# Tuning a nanobody against V.NaeI

The target was the type II nicking enzyme V.NaeI (vsr) from Lentzea aerocolonigenes.

Target sequence: MSDKSSRAAARARAHASGTYPAPLNAGRSRNMQANRRSGTKPEAALRSALFKLGYRYRKDFLLRLGDGVKVKPDIVFTARKVAVFIDGCFWHVCPDHGRQPTTNEWYWSPKLRRNVERDRTVNQSLTNAGWRVLRVWEHEELQDAVAAVVDTLHHLEHGFDTSAED

Starting nanobody, numbered sequentially along the chain: DVQLVESGGGLVQAGGSLRLSCAASGFTFSEYYMYWGRQAPGKGREWVSDISGSGGRTYYASSVKGRFTISRDNAKNTLYLQMNNLKPEDTALYYCVKDVHYDSSGYEDYWGQGTQVTVSS

Here is the predicted structure of the unmutated complex.
Amino acid sequence: MSDKSSRAAARARAHASGTYPAPLNAGRSRNMQANRRSGTKPEAALRSALFKLGYRYRKDFLLRLGDGVKVKPDIVFTARKVAVFIDGCFWHVCPDHGRQPTTNEWYWSPKLRRNVERDRTVNQSLTNAGWRVLRVWEHEELQDAVAAVVDTLHHLEHGFDTSAED
Amino acid sequence: DVQLVESGGGLVQAGGSLRLSCAASGFTFSEYYMYWGRQAPGKGREWVSDISGSGGRTYYASSVKGRFTISRDNAKNTLYLQMNNLKPEDTALYYCVKDVHYDSSGYEDYWGQGTQVTVSS
């Protein structure tokens, strides 16, 4: 609740300053805002499905990594050190749905590149700190995303790798 | 609040050099990509160069690569642009810009007031 209010206020202040480019595409911008406003987000669906299966986790838990990187994964299993991210196709440049912008390309092309680089830096920092990182695209089927999380947790509980079996 | 104050602009002959500075305050400087944008008279804005928070990654528009060098001093909260071999087409108002991640509380970048660079032939 308070985080949503703070973000809304920050957006209003940024718009009032008048120094930013217009959204790349009115339809694209509207879709992203509509998803956020509806509160029906892919991460909420995944969290609910995992909770119903009996899994317990932290959401929006801030991780402070030793190299100065700070990150809030969408789902955090603190005891197992598993961090799950649900990546928006536009912002993270998904192979299937990511598009190179054609309007205000001077602004958006370098910005999307920086986002991809941040993802890589975050993954590396988490891995270096002993975390297992799982990234799923927002377009993936819920059942597949749940299976990926469960498989990751299952392998950690059972020591991984069939070659490690007695 | 975020403040970005550019300086170091001026009038220079073609082939000359200038060093732009940007004093940053109101945020943890080292956590953010910073970039330079510019706007020539009667033209749209363009991206010139950006640098990662640590300074370890730098990128340049093709029109300035090899002539311009972006750098930062995180102890002084200052961004720099060394501009060498300046050309008349480099004439523009140069802006220091703080990149804002899509998942932060604000999703639009913060722009400074700009510093004028004029390159005469």

All structures were computer models, and their binding effects were predicted rather than measured.

## 1. E31D, R57S and H101Y

With E31D in CDR1, R57S in CDR2 and H101Y in CDR3, the candidate was predicted to bind about as well as the starting nanobody.

The shorter Asp31 kept the salt bridge to target Lys70. Ser57 hydrogen-bonded to target Glu117, which arginine had only grazed. Tyr101 still lay against target Arg118 but lost histidine's hydrogen bond to it, instead bonding to Asp119 and touching Asn115 on the same helix. The starting nanobody remained the parent sequence.

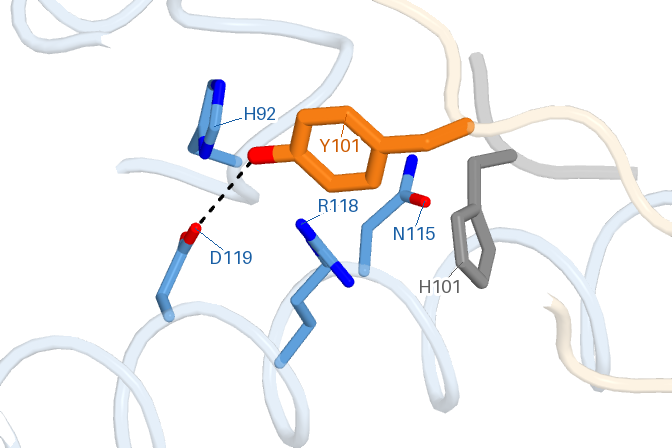
H101Y beside target His92, Asn115, Arg118 and Asp119, with the old side chain gray, the new one orange and target residues blue. The close-ups each come from a single predicted structure, whose polar contacts are dashed; the text goes by what most predictions agree on, which may be fewer bonds.

## 2. V100E, H101Q, Y102I and E108H

The CDR3 swaps V100E, H101Q, Y102I and E108H left predicted affinity essentially unchanged.

Glu100 retained the hydrogen bond to target Lys111, a backbone interaction that different side chains can support. Gln101, polar like histidine, reproduced its contacts with target Arg118. Ile102 stayed against target Trp91 but exchanged His92 for Lys111 and Asn115, while His108 lost touch with target Tyr20. The pose shifted, and gains and losses may have cancelled. No swap was kept.

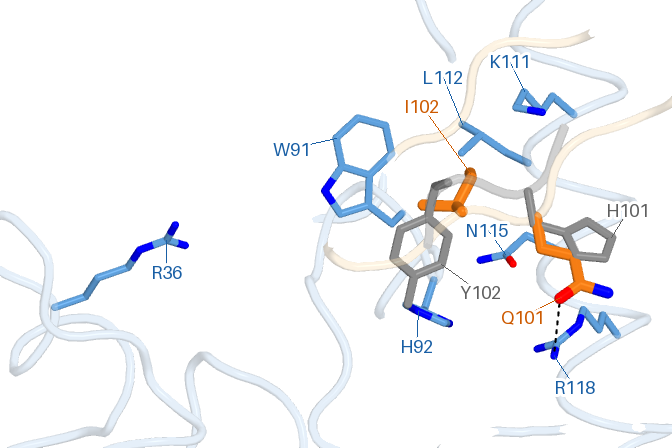
Y102I and H101Q among target residues including Trp91, His92, Lys111, Asn115 and Arg118.

## 3. Y35V, H101D, D103W and E108V

Together, Y35V, H101D, D103W and E108V were expected neither to enhance nor to reduce affinity.

In CDR1, the small Val35 scarcely reached target Arg114, where tyrosine had rested. Trp103 traded a salt bridge with target Arg118 for packing against Leu62, Lys70, Val71 and Lys72. Asp101 also left Arg118, pairing with target Lys70, and Val108 lost target Tyr20. The shifted pose seemed to relocate contacts without net benefit, and the parent sequence stood.

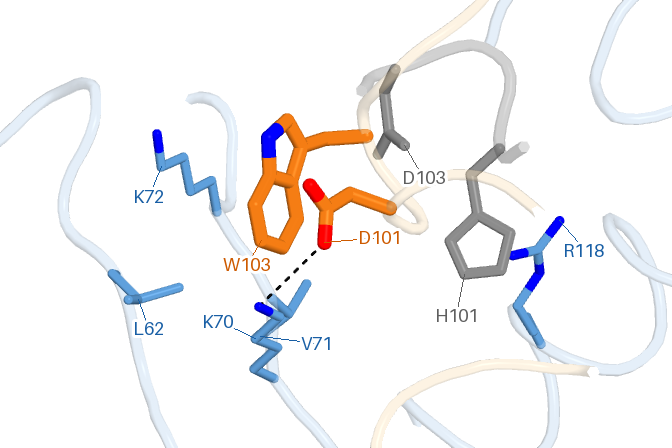
D103W and H101D with target Leu62, Lys70, Val71, Lys72 and Arg118.

## 4. S54R, R57S, V100T and H101Y

The candidate carrying S54R, R57S, V100T and H101Y was predicted to bind better.

In CDR2, the long Arg54 hydrogen-bonded to the backbone of target Asp67, whereas serine had lacked a stable partner. Ser57, like arginine before it, only brushed target Glu117. Thr100 preserved the backbone bond to target Lys111, and Tyr101 lay against target Arg118 without histidine's hydrogen bond.

Because R57S and H101Y had appeared in the neutral first candidate, S54R or V100T may have mattered, though neither was tested alone. All four swaps entered the parent sequence.

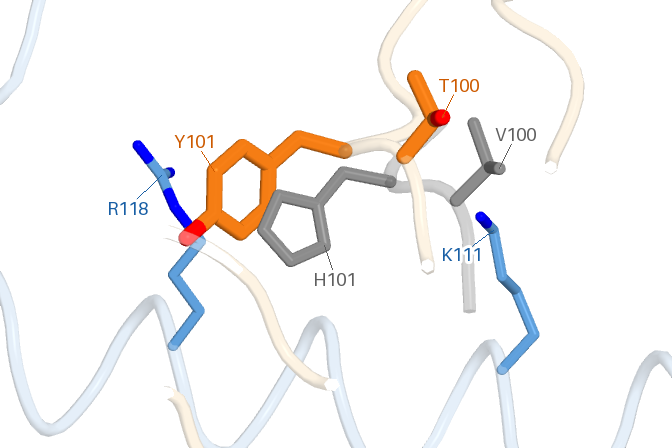
H101Y and V100T beside target Lys111 and Arg118.

## 5. G53W, R54S and Y107T

After G53W, R54S and Y107T, predicted affinity increased.

Gly53 in CDR2 had made no lasting contact, but tryptophan spread across target Gly68, Val69, Arg118 and Thr121. Reverting to Ser54 removed the bond to target Asp67, and Thr107 in CDR3 gave up a marginal touch on target Tyr20. As the pose shifted, binder Glu31 gained a salt bridge to target Arg64, and binder Tyr32 a hydrogen bond to target Lys70.

A broad ring can cover both backbone and the nonpolar parts of side chains, making Trp53 a plausible, though unproven, source of the gain. This candidate became the parent sequence.

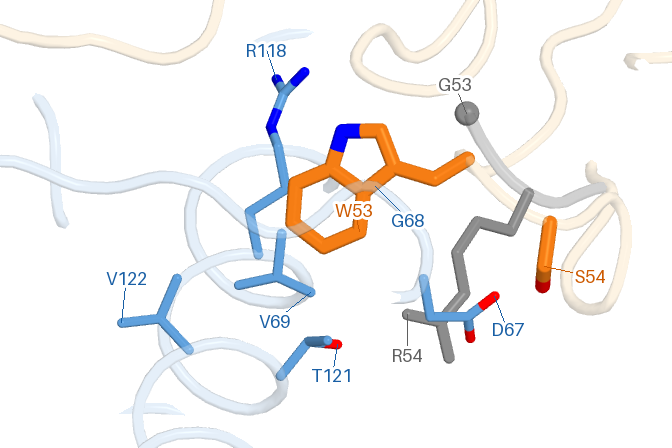
G53W and R54S with target Asp67, Gly68, Val69, Arg118, Thr121 and Val122.

## 6. T100E, T107E and E108L

Swapping in T100E, T107E and E108L made no appreciable difference to predicted binding.

Glu100 kept the backbone bond to target Lys111 but lost the side-chain bond that threonine made in the parent sequence. Positions 107 and 108 had both been free. Now Glu107 formed salt bridges with target Arg30 and Arg37, and Leu108 met target Tyr20, Asn31 and Gln33.

Elsewhere, binder Trp47 lost its packing against target Trp106, as did binder Tyr101 against target Asp119 and Val122, perhaps offsetting the additions. The swaps were dropped.

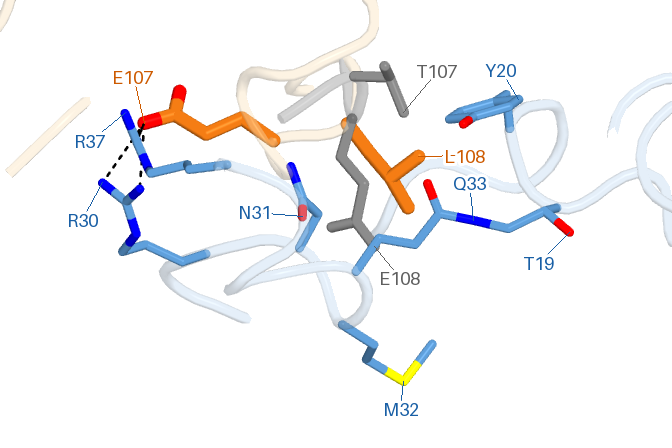
E108L and T107E near target Tyr20, Arg30, Asn31, Gln33 and Arg37, with the old binder overlaid on the new pose.

## 7. W53Y, E108I and Y110V

The combination of W53Y, E108I and Y110V was predicted to leave the complex about as stable as before.

The smaller Tyr53 ring covered target Gly68, Val69 and Arg118 but no longer Thr121. Ile108 settled against target Arg11 and Tyr20, where glutamate had held nothing, while position 110 in CDR3 stayed unengaged. Binder Asp1 gained a salt bridge to target Arg7 but also approached the like-charged target Asp3. These changes may have balanced out, and the parent sequence was retained.

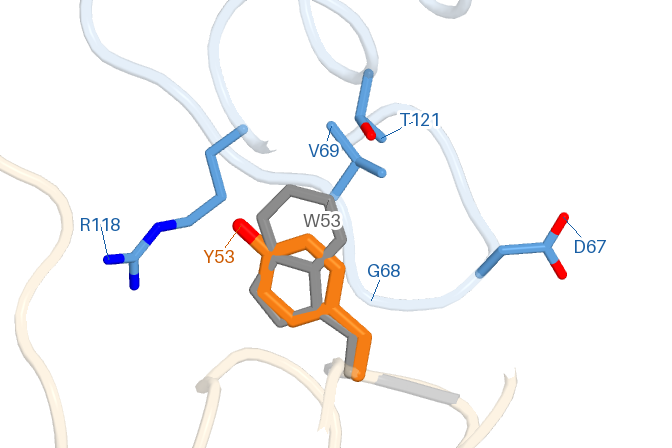
W53Y near target Gly68, Val69, Arg118 and Thr121, with the old binder overlaid on the new pose.

## 8. W53Y and T107E

Pairing W53Y with T107E held predicted affinity level.

Tyr53 again kept tryptophan's partners except target Thr121. Glu107, like threonine, found no consistent partner, so its salt bridges in candidate 6 apparently depended on context. In a shifted pose, binder Tyr102 gained a hydrogen bond to target Arg7, while binder Tyr59 lost its bond to target Glu117. Neither swap was carried forward.

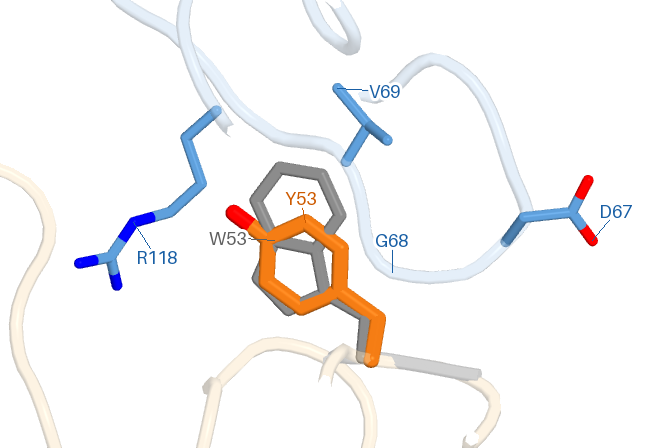
W53Y near target Asp67, Gly68, Val69 and Arg118, with the old binder overlaid on the new pose.

## 9. W53Y and E108F

With W53Y and E108F, the nanobody was expected to bind much like the parent sequence.

Phe108 engaged the target no more than glutamate had, a reminder that added hydrophobic bulk need not create an interface. Tyr53 rested on target Gly68, Val69 and Arg118, suggesting that tryptophan's extra reach to Thr121 mattered little. The candidate was set aside.

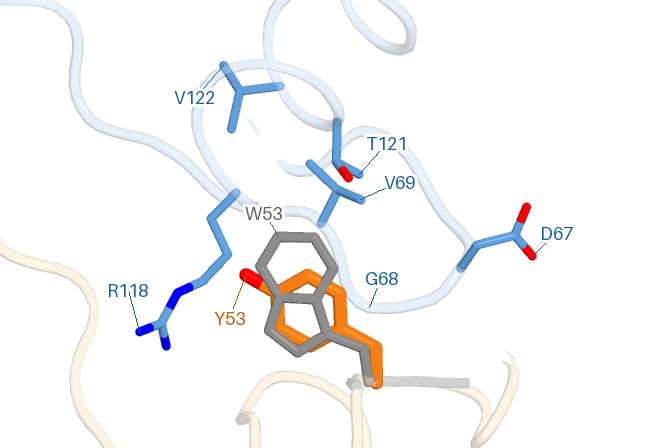
W53Y with target Asp67, Gly68, Val69, Arg118, Thr121 and Val122.

## 10. W53Y, T107E and E108F

Combining W53Y, T107E and E108F produced no clear change in predicted affinity.

Tyr53 behaved as before, but the previously idle CDR3 positions now engaged. Glu107 formed a salt bridge with target Arg7, and Phe108 lay against target Arg11, Tyr20 and Ala26. Meanwhile, binder Tyr32 and Tyr33 lost their hydrogen bonds to target Lys70 and Glu117, respectively. Gains in CDR3 may have come at CDR1's expense, and the parent sequence stayed.

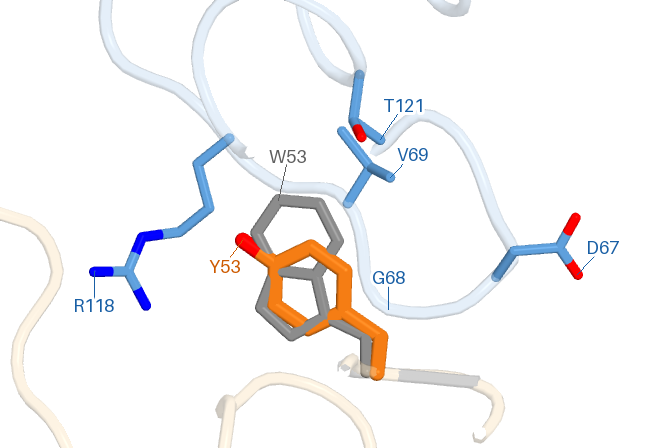
W53Y beside target Gly68, Val69, Arg118 and Thr121, with the old binder overlaid on the new pose.

## 11. Y102H, T107E and E108I

The swaps Y102H, T107E and E108I were predicted to stabilize the complex.

His102 gave up tyrosine's packing against target Trp91, and Glu107 only skimmed target Arg7. Ile108, replacing an unengaged glutamate, nestled against target Ala10, Arg11 and Tyr20, whose methyl group, aliphatic stem and ring suit a nonpolar partner. Binder Ser105 gained a backbone hydrogen bond to target Arg7, and framework Trp111 bonded to the backbone of target Thr19.

E108I had also appeared in the neutral candidate 7, so the benefit probably depended on the combination. Perhaps releasing Trp91 let CDR3 settle differently. All three swaps joined the parent sequence.

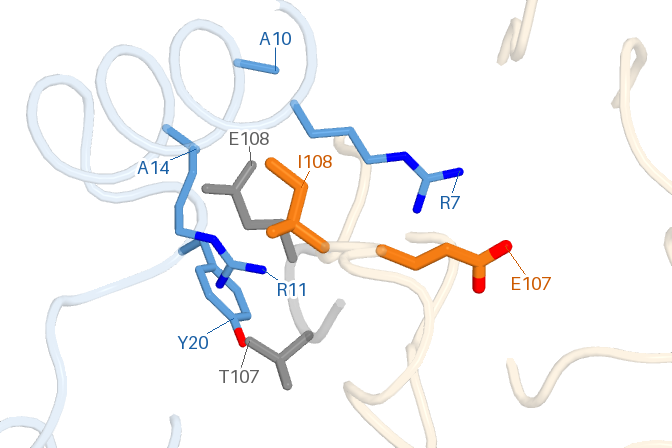
E108I and T107E near target Arg7, Ala10, Arg11, Ala14 and Tyr20, with the old binder overlaid on the new pose.

## 12. Y110V

On its own, Y110V was predicted to be neutral for binding.

Neither tyrosine nor valine at this position made sustained contact with the target. Elsewhere, framework Arg45 gained hydrogen bonds to the backbone of target Pro23 and Leu24, while binder Ser105 lost its bond to target Arg7 and binder Ile108 slipped off target Ala10. The parent sequence kept Tyr110.

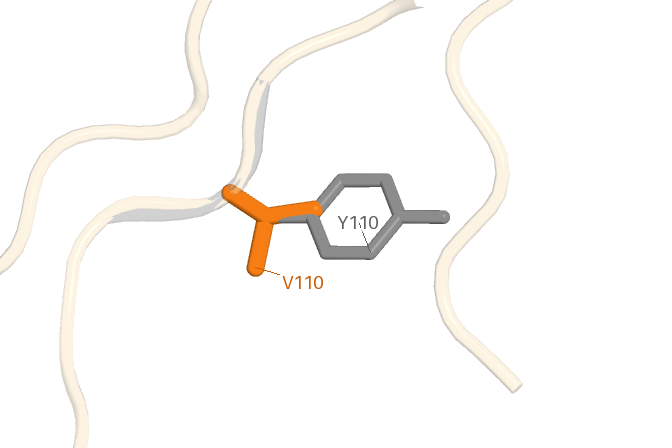
Y110V with the old binder overlaid on the new pose and no target residue close enough to draw.

## 13. T100Y

The single swap T100Y was expected to reduce affinity slightly.

Threonine had made backbone hydrogen bonds to target Lys111 and Arg118, plus a side-chain bond to Lys111. Of these, tyrosine kept only the backbone bond to Lys111, while reaching target Tyr20 and Trp91. Binder Ile108 lost its hold on target Ala10 and Tyr20, suggesting that the bulky ring competed for a surface already in use. Thr100 was retained.

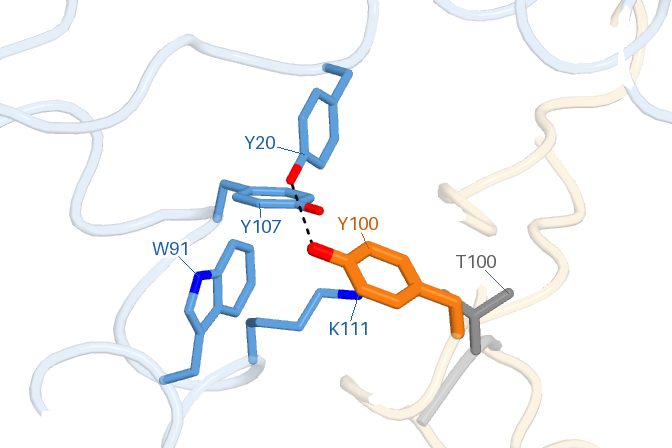
T100Y with target Tyr20, Trp91, Tyr107 and Lys111.

## 14. I108L and Y110V

When I108L accompanied Y110V, predicted affinity decreased.

Leu108 touched target Tyr20 but lost isoleucine's contacts with Ala10 and Arg11, and position 110 remained unengaged. Binder Ser105 and Trp111 lost their bonds to target Arg7 and Thr19, respectively. Since Y110V alone had been neutral, I108L was the likely cause, at least alongside Val110. Isoleucine branches closer to the backbone than leucine, and that shape may have fitted this patch better. Neither swap was kept.

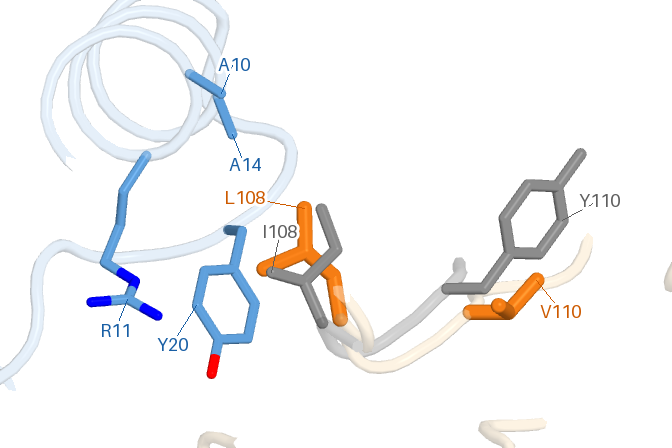
I108L and Y110V with target Ala10, Arg11, Ala14 and Tyr20.

## What this target wants from a binder

Candidate 11 was the best overall and was predicted to bind far better than the starting nanobody, although confidence in its modelled interface was moderate. It carried G53W, R57S, V100T, H101Y, Y102H, T107E and E108I.

Final sequence: DVQLVESGGGLVQAGGSLRLSCAASGFTFSEYYMYWGRQAPGKGREWVSDISWSGGSTYYASSVKGRFTISRDNAKNTLYLQMNNLKPEDTALYYCVKDTYHDSSGEIDYWGQGTQVTVSS

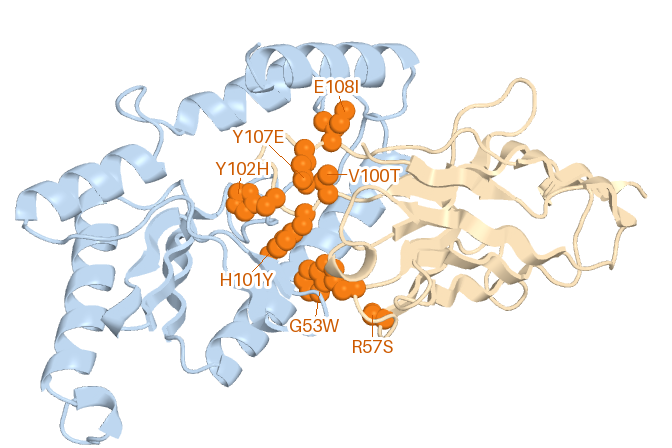
The whole final complex, with the target pale blue, the binder pale orange and side chains that differ from the start as orange spheres.

The predictions favored acidic and aromatic side chains against the target's basic helical face. Binder Asp50, Asp99 and Asp109 supplied salt bridges across target Lys111, Arg113, Arg114 and Arg118, with binder Tyr33, Tyr35 and Tyr59 packed alongside. Binder Glu31 paired with target Arg64 and Lys70, while framework Arg45, Trp47 and Trp111 covered target Trp106 and Pro110. Most of these positions were never varied, so their importance was inferred from contacts.

Around that core, the favored combinations had an aromatic ring at 53, with tryptophan and tyrosine faring similarly. They also had a small, hydrogen-bonding threonine at 100, tyrosine at 101 along the target helix from Asn115 to Val122, and isoleucine at 108 against target Ala10, Arg11 and Tyr20.

The predictions argued mildly against tyrosine at 100 and, in the final loop setting, more plainly against leucine at 108. They also gave no reward to several candidates that gained new contacts while giving up established ones.